Reading the interface between a minibinder and YybR

The surface this binder covers on YybR, a putative HTH-type transcriptional regulator from Actinomycetes, is built from helices and adjoining loops. It mixes leucines and a tryptophan with serines, arginines and acidic side chains.

Target sequence: MTRSRALDPNVCGVTAAIAVIDGKWKTALLWLLESGPRRPGELRRLLPGLTEKVLTQALREMETDGLVHREVHDVLPLKTEYSLTGFGRELSEALAPVSDWGHRRLERLTTAPEGRPAS

Starting minibinder, 82 residues long: SSAKRERVKRQFYMLRKLVGRPDEEAKEILEELIEVLLKFSKEDVRKTQHIAQDLLIKAEDEGDIEKFKEELRKLIEKLRRR

A model of the two together, with the target as the first chain:
């Protein structure tokens, strides 16, 4: 699913919501930012394997989608922090039951009998 | 009570995921922290989440998961006295 289909009148709200969290990192970034503002370097340390380039692109996309706010503190050295917008926090909260369902799904996979078909 | 437990568990999900596989003791300590936080306000839980993240960042920088666990235990003790 790509982000570019948000204005299609036949796109349901779930599809539109999924489009803004597409990829491995955006849901994790939402959850890390729930506790408060974070610098990009802190986000990378909390998400092993996330490169600076991928993080920057994800944050820019989330900013464009209205989910995060970028603040540049005018101090030396310059300090950039990201935080959730109110809209981003709404999305994070809306994802809670989806997360619960996903965890139950994972539990089913770890308790499945040996030789269970791939799905 | 049950709804609050689930909310607090979600707030600490990423920390639990990051430490749970390589260190079961750290995961257990985080579960204890979650239980202690059930009597605290949403604001206090959010602040504690942020502190725990800071502790993990420091532990990753120093390569010392044992210090992460030690500091979490101190945080739990401090919270229990409130």
């Amino acid at each position: 699913m790509t982000r570019s289909r948000a204005l299609d009148p036949n796109v349901c709200g779930v599809t539109a919501a999924i489009a803004v969290i597409d990829g491995k990192w955006k849901t994790a970034l939402l959850w890390l930012l729930e506790s408060g503002p974070r610098r990009p370097g802190e986000l990378r340390r909390l998400l092993p394997g996330l490169t600076e380039k991928v993080l920057t692109q994800a944050l820019r996309e989330m900013e464009t989608d209205g989910l995060v706010h970028r603040e540049v503190h005018d101090v030396l050295p310059l300090k950039t922090e990201y935080s959730l917008t109110g809209f981003g926090r709404e999305l994070s909260e809306a994802l809670a039951p989806v997360s619960d369902w996903g965890h139950r799904r994972l539990e089913r996979l770890t308790t499945a009998p040996e030789g269970r078909p791939a799905s | 009570s049950s709804a609050k437990r689930e909310r607090v568990k979600r707030q600490f999900y990423m920390l639990r995921k990051l430490v749970g596989r390589p260190d079961e003791e750290a995961k257990e300590i985080l579960e204890e922290l979650i239980e202690v936080l059930l009597k605290f306000s949403k604001e206090d839980v959010r602040k504690t989440q942020h502190i725990a993240q800071d502790l993990l960042i420091k532990a990753e920088d120093e390569g010392d998961i044992e210090k992460f666990k030690e500091e979490l235990r101190k945080l739990i003790e401090k919270l229990r006295r409130r």

The binder meets this surface with its first and third helices. Each round makes substitutions in the working design, the best binder so far. Every structure and binding verdict here comes from computation rather than experiment.

Q: Is the variant with Q53D, D54E and I57K, all in helix 3, predicted to bind less well than the starting design?

A: Yes, far less well. Originally, binder Gln53 hydrogen-bonds to target Ser35 and Arg38, binder Asp54 forms a salt bridge with that arginine, and binder Ile57 rests against target Glu42, Arg45 and Leu46. The variant cannot be placed reliably, and no single substitution can be blamed.

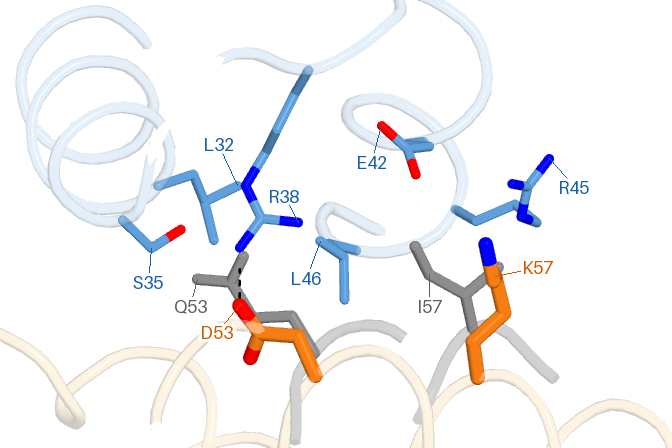
Q53D and I57K near target Ser35, Arg38, Arg45 and Leu46, with old side chains gray, new ones orange and target residues blue. Here and below, any dashes link polar atoms that lie close in one sampled model; only those that persist from model to model count as bonds in the text.

Q: Suppose you are considering ordering D54M alone. Should it bind better or worse than the working design?

A: Worse; predicted binding drops sharply. Methionine is uncharged and cannot replace the aspartate's salt bridge to target Arg38. That pairing probably matters more than any repulsion between the aspartate and nearby target Glu42.

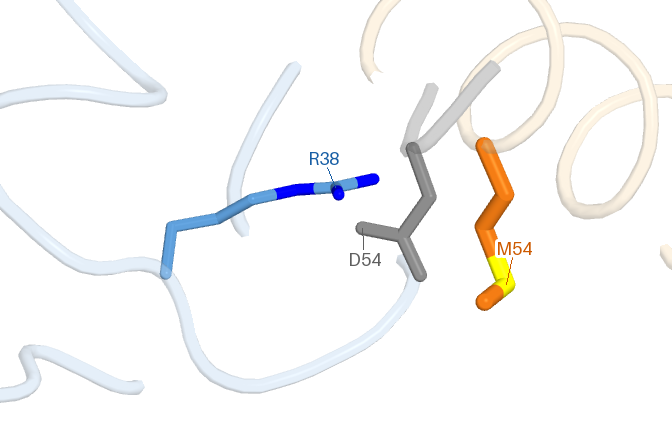
D54M beside target Arg38.

Q: If I57D were made, would you expect a stronger or weaker binder?

A: Much weaker, by prediction. Isoleucine lays a hydrocarbon side chain against target Leu46, Glu42 and Arg45. No dependable arrangement emerges for aspartate, which likely sacrifices that packing while bringing negative charge close to the glutamate.

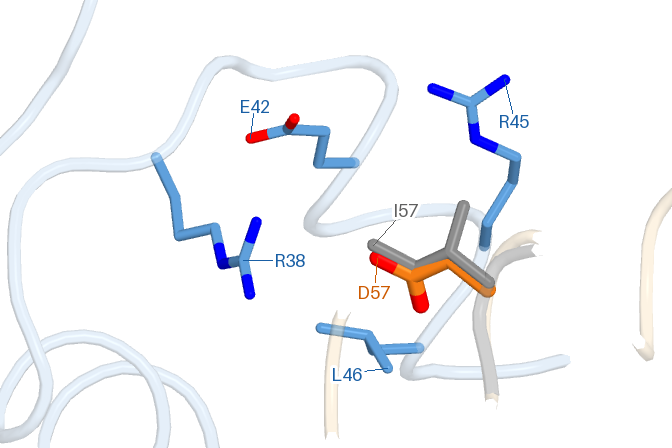
I57D laid onto the earlier design's pose, with target Arg38, Glu42, Arg45 and Leu46.

Q: Weaker or stronger in the model: the binder with H50A and Q53Y in helix 3?

A: Weaker. Binder His50 lies along target Ser35, Gly36 and Arg38 and hydrogen-bonds to the serine, as binder Gln53 does. Alanine would cover less of this stretch, and tyrosine is bulkier than glutamine. Either could contribute, but the variant's contacts are uncertain.

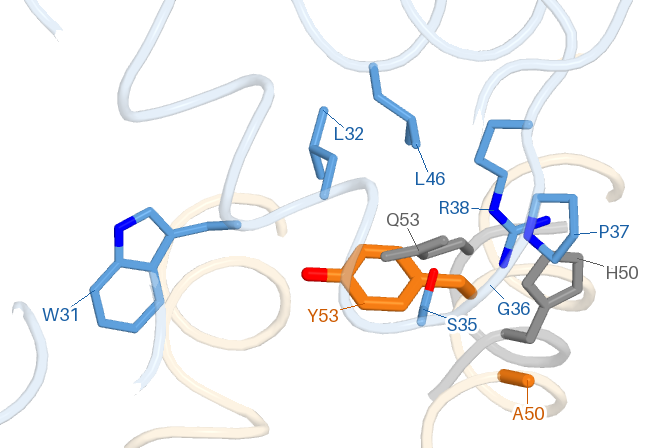
H50A and Q53Y around target Ser35, Gly36, Pro37, Arg38 and Leu46.

Q: Do R10Q and M14L, in helix 1, lower predicted binding?

A: No, it is about the same. Binder Arg10 touches target Ala96 and forms a salt bridge with Asp100, whereas glutamine meets target Trp31 and hydrogen-bonds to Ser99 and His103. Binder Leu14 keeps methionine's contact with target Ala28 and adds Leu32. Gains may offset losses, and the starting sequence remains the working design.

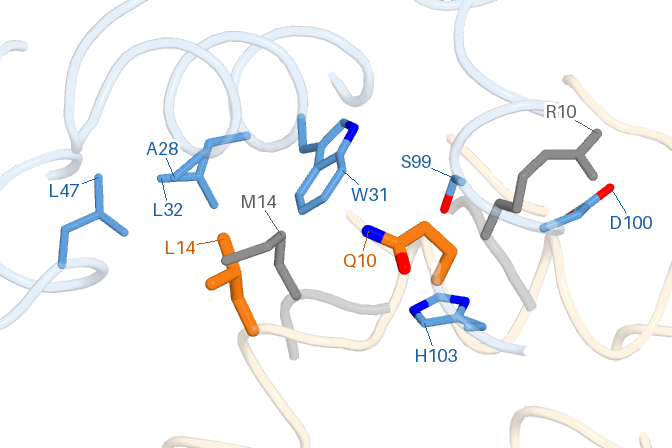
R10Q and M14L with target Ala28, Trp31, Leu32, Ser99, Asp100 and His103.

Q: You might order a variant with A3E in helix 1 and E60L in helix 3. Is it expected to bind better or worse?

A: Better; predicted binding improves, and both substitutions enter the working design. Binder position 3 has no lasting target contact in either form, and position 60 only grazes target Arg45 before and after. The contacts do not explain the gain.

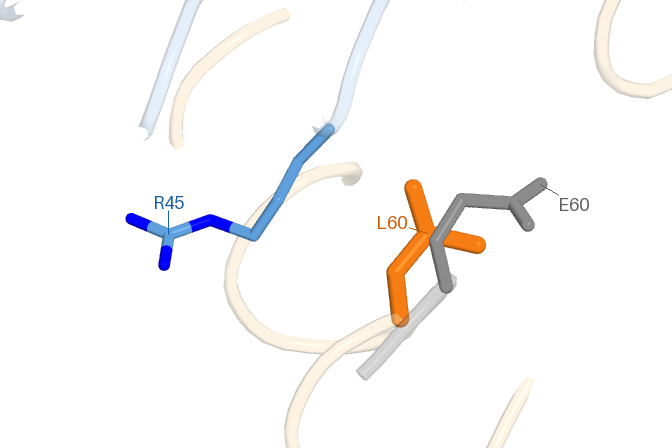
E60L beside target Arg45.

Q: With L18R in helix 1, would you predict a stronger or weaker binder?

A: Neither; it is modelled as comparable and is not kept. Binder Leu18 sits against target Leu46 and Pro48, while arginine retains only the proline contact. Its long hydrocarbon stem may partly stand in for leucine.

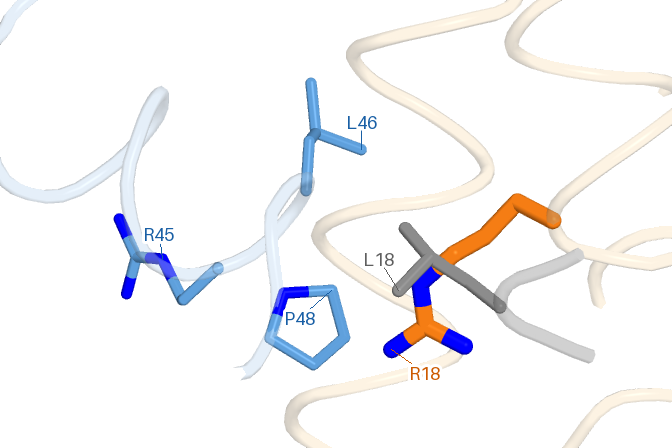
L18R near target Arg45, Leu46 and Pro48.

Q: Weaker or stronger by computation: D54L together with I57A?

A: Far weaker, with no trustworthy bound arrangement. Leucine cannot form a salt bridge with target Arg38, and alanine is probably too short to cover target Leu46 as isoleucine does. Their separate costs are unknown.

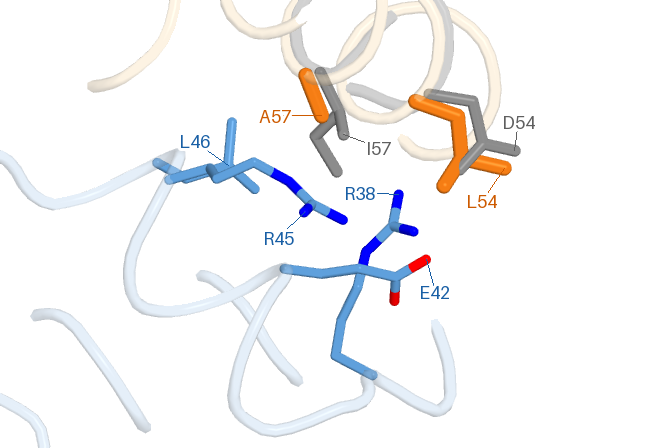
D54L and I57A overlaid on the earlier design's pose, with target Arg38, Glu42, Arg45 and Leu46.

Q: Is the D61L variant, changed farther along helix 3, expected to bind less well than the working design?

A: Yes, much less well. Binder Asp61 lies against target Arg45 and forms a salt bridge with it. Leucine has a similar branched shape but no charge, so this lone substitution suggests that the charge pairing is important.

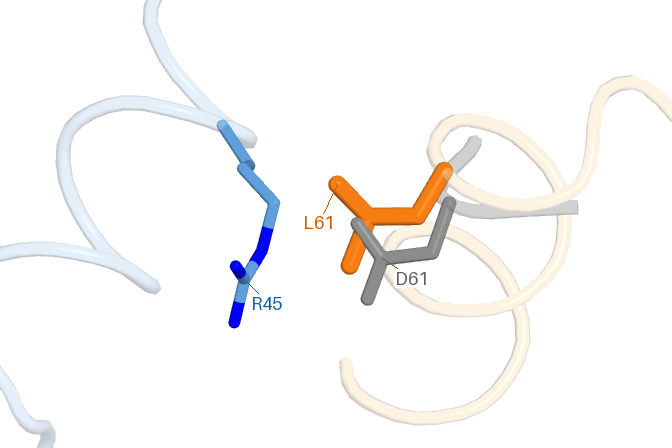
D61L laid onto the earlier design's pose beside target Arg45.

Q: Before ordering Q53D with D61A, would you expect better or worse binding?

A: Worse; computed binding falls steeply. Alanine gives up the salt bridge to target Arg45. Aspartate at binder position 53 is shorter than glutamine and may miss target Ser35 and Arg38, though the modelled complex is too uncertain to tell.

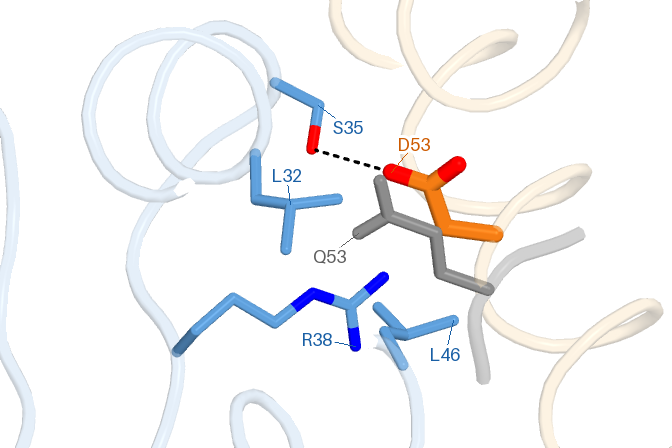
Q53D among target Leu32, Ser35, Arg38 and Leu46.

Q: If H50M, D54S and L56I were made in helix 3, would the modelled binder be stronger or weaker?

A: Much weaker, and its placement is unresolved. Methionine lacks the histidine ring that lies by target Ser35, serine offers target Arg38 no charge, and isoleucine reshapes a side chain that touches target Leu46. Losing binder Asp54 could be enough, so this says little about the other two.

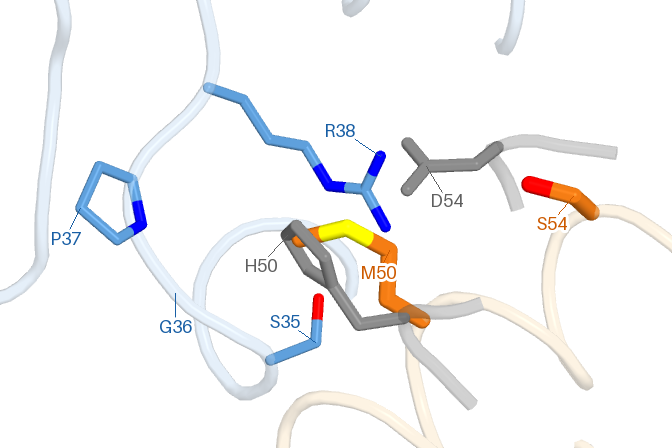
H50M and D54S along target Ser35, Gly36, Pro37 and Arg38.

Q: Weaker or stronger in prediction: the binder with D54L and L60V?

A: Far weaker. Binder Leu60 only brushes target Arg45, making the lost salt bridge to target Arg38 the likelier cause. Valine also favors helices less than leucine does, and its effect is not isolated.

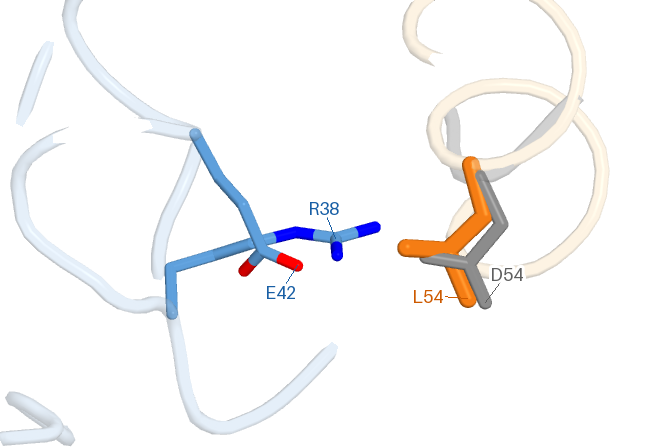
D54L superimposed on the earlier design's pose, with target Arg38 and Glu42.

Q: Does R10H in helix 1, with R46K and D54G in helix 3, reduce predicted binding?

A: Yes, greatly. The variant removes the charged partners of target Asp100 and Arg38, while lysine preserves the positive charge that sits near target Arg89. Glycine may also loosen the helix. No reliable complex is available to separate these effects.

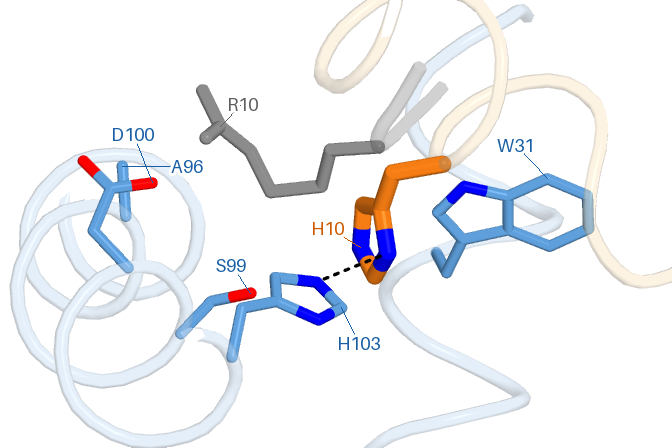
R10H near target Trp31, Ala96, Ser99, Asp100 and His103.

Q: Imagine ordering Q53L with D54W. Should it bind better or worse than the working design?

A: Worse by a wide predicted margin. Leucine cannot make glutamine's hydrogen bonds to target Ser35 and Arg38, and tryptophan puts a bulky neutral ring in place of that arginine's acidic partner. The new contacts are unclear, but the result fits the other losses of binder Asp54.

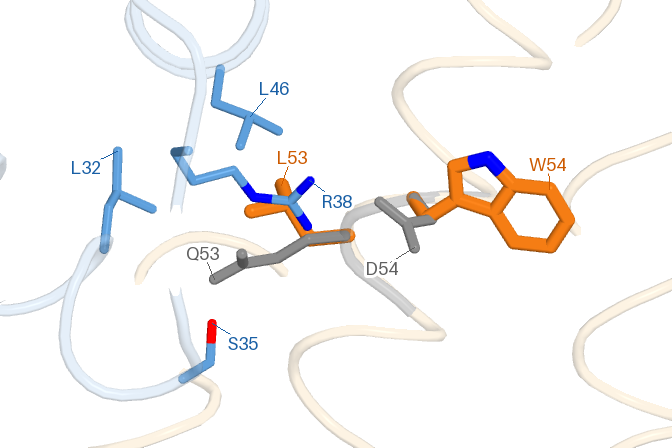
Q53L and D54W laid onto the earlier design's pose, with target Leu32, Ser35, Arg38 and Leu46.

Q: If E6R and L18R were made in helix 1, with Q53F in helix 3, would you expect a stronger or weaker binder?

A: Stronger, in the prediction, and all three join the working design. Binder Arg6 only skims target Asp100, but it replaces a glutamate that put like charges together. Binder Arg18 now touches target Leu46 and Pro48 and hydrogen-bonds to the backbone of Arg45. Binder Phe53 trades glutamine's hydrogen bonds for packing against target Leu32 as well as Leu46, a natural setting for a nonpolar ring.

Elsewhere, binder Met14 picks up contact with target Ala28, and binder His50 with target Pro37. L18R alone makes little difference, so the other substitutions or the combination probably account for the gain.

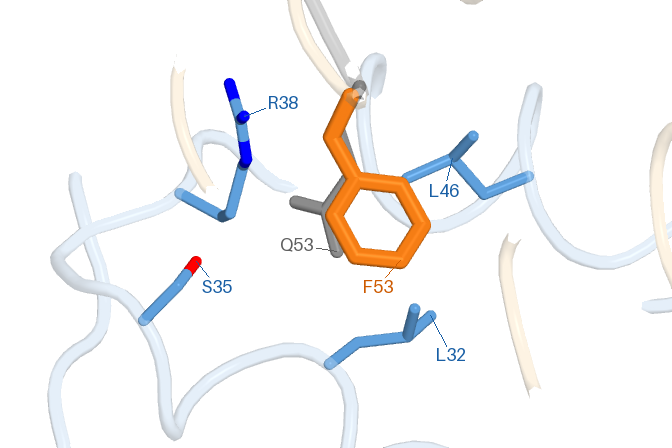
Q53F among target Leu32, Ser35, Arg38 and Leu46.

Q: Weaker or stronger as modelled: the binder with Q49I in helix 3?

A: Stronger, and the substitution is kept. Both glutamine and isoleucine rest against target Ser35. The less flexible, nonpolar isoleucine may be cheaper to bury, but the unchanged contact does not establish a reason.

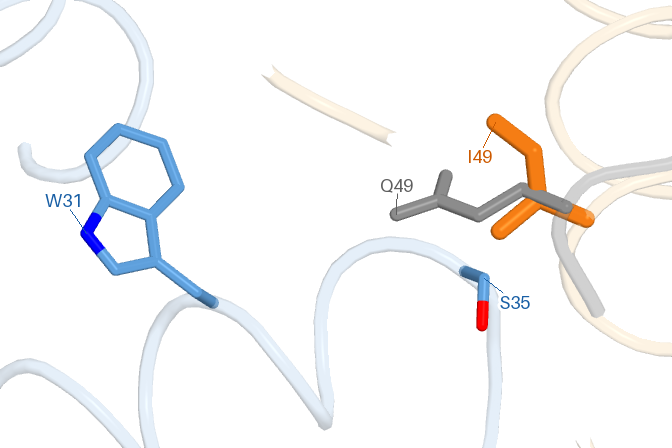
Q49I beside target Trp31 and Ser35.

The best design overall carries A3E, E6R, L18R, Q49I, Q53F and E60L. It is predicted to bind far better than the start, with a confidently modelled interface.

Its sequence: SSEKRRRVKRQFYMLRKRVGRPDEEAKEILEELIEVLLKFSKEDVRKTIHIAFDLLIKALDEGDIEKFKEELRKLIEKLRRR

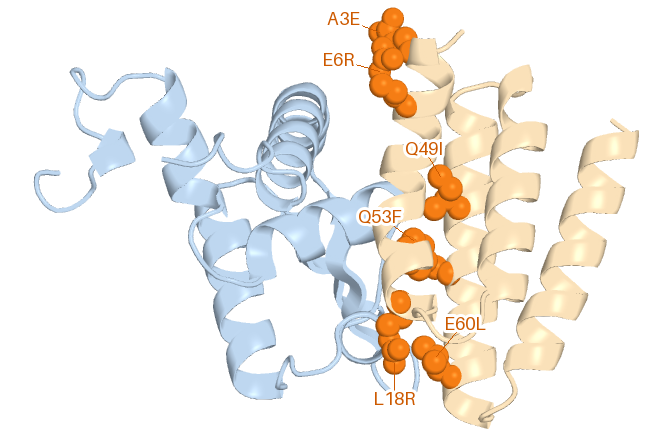
The whole final complex, with the target pale blue, the binder pale orange and side chains that differ from the start as orange spheres.

Against YybR, the predictions favor a third helix with aspartates at binder positions 54 and 61, paired with target Arg38 and Arg45, and a nonpolar Ile57 against target Leu46. Single substitutions support each of these. They also favor isoleucine over glutamine at binder position 49. His50 along the target loop and Phe53 against the target leucines belong to the preferred design, although both positions are tested only alongside others.

The binder's first helix appears more tolerant. The favored version pairs Arg10 with target Asp100, sets nonpolar Met14 against target Ala28 and Leu32, and extends Arg18 to the backbone of target Arg45. The predictions argue against neutral replacements for binder Asp54 or Asp61, against charge at position 57 and, more tentatively, against an acid at position 6 or 53.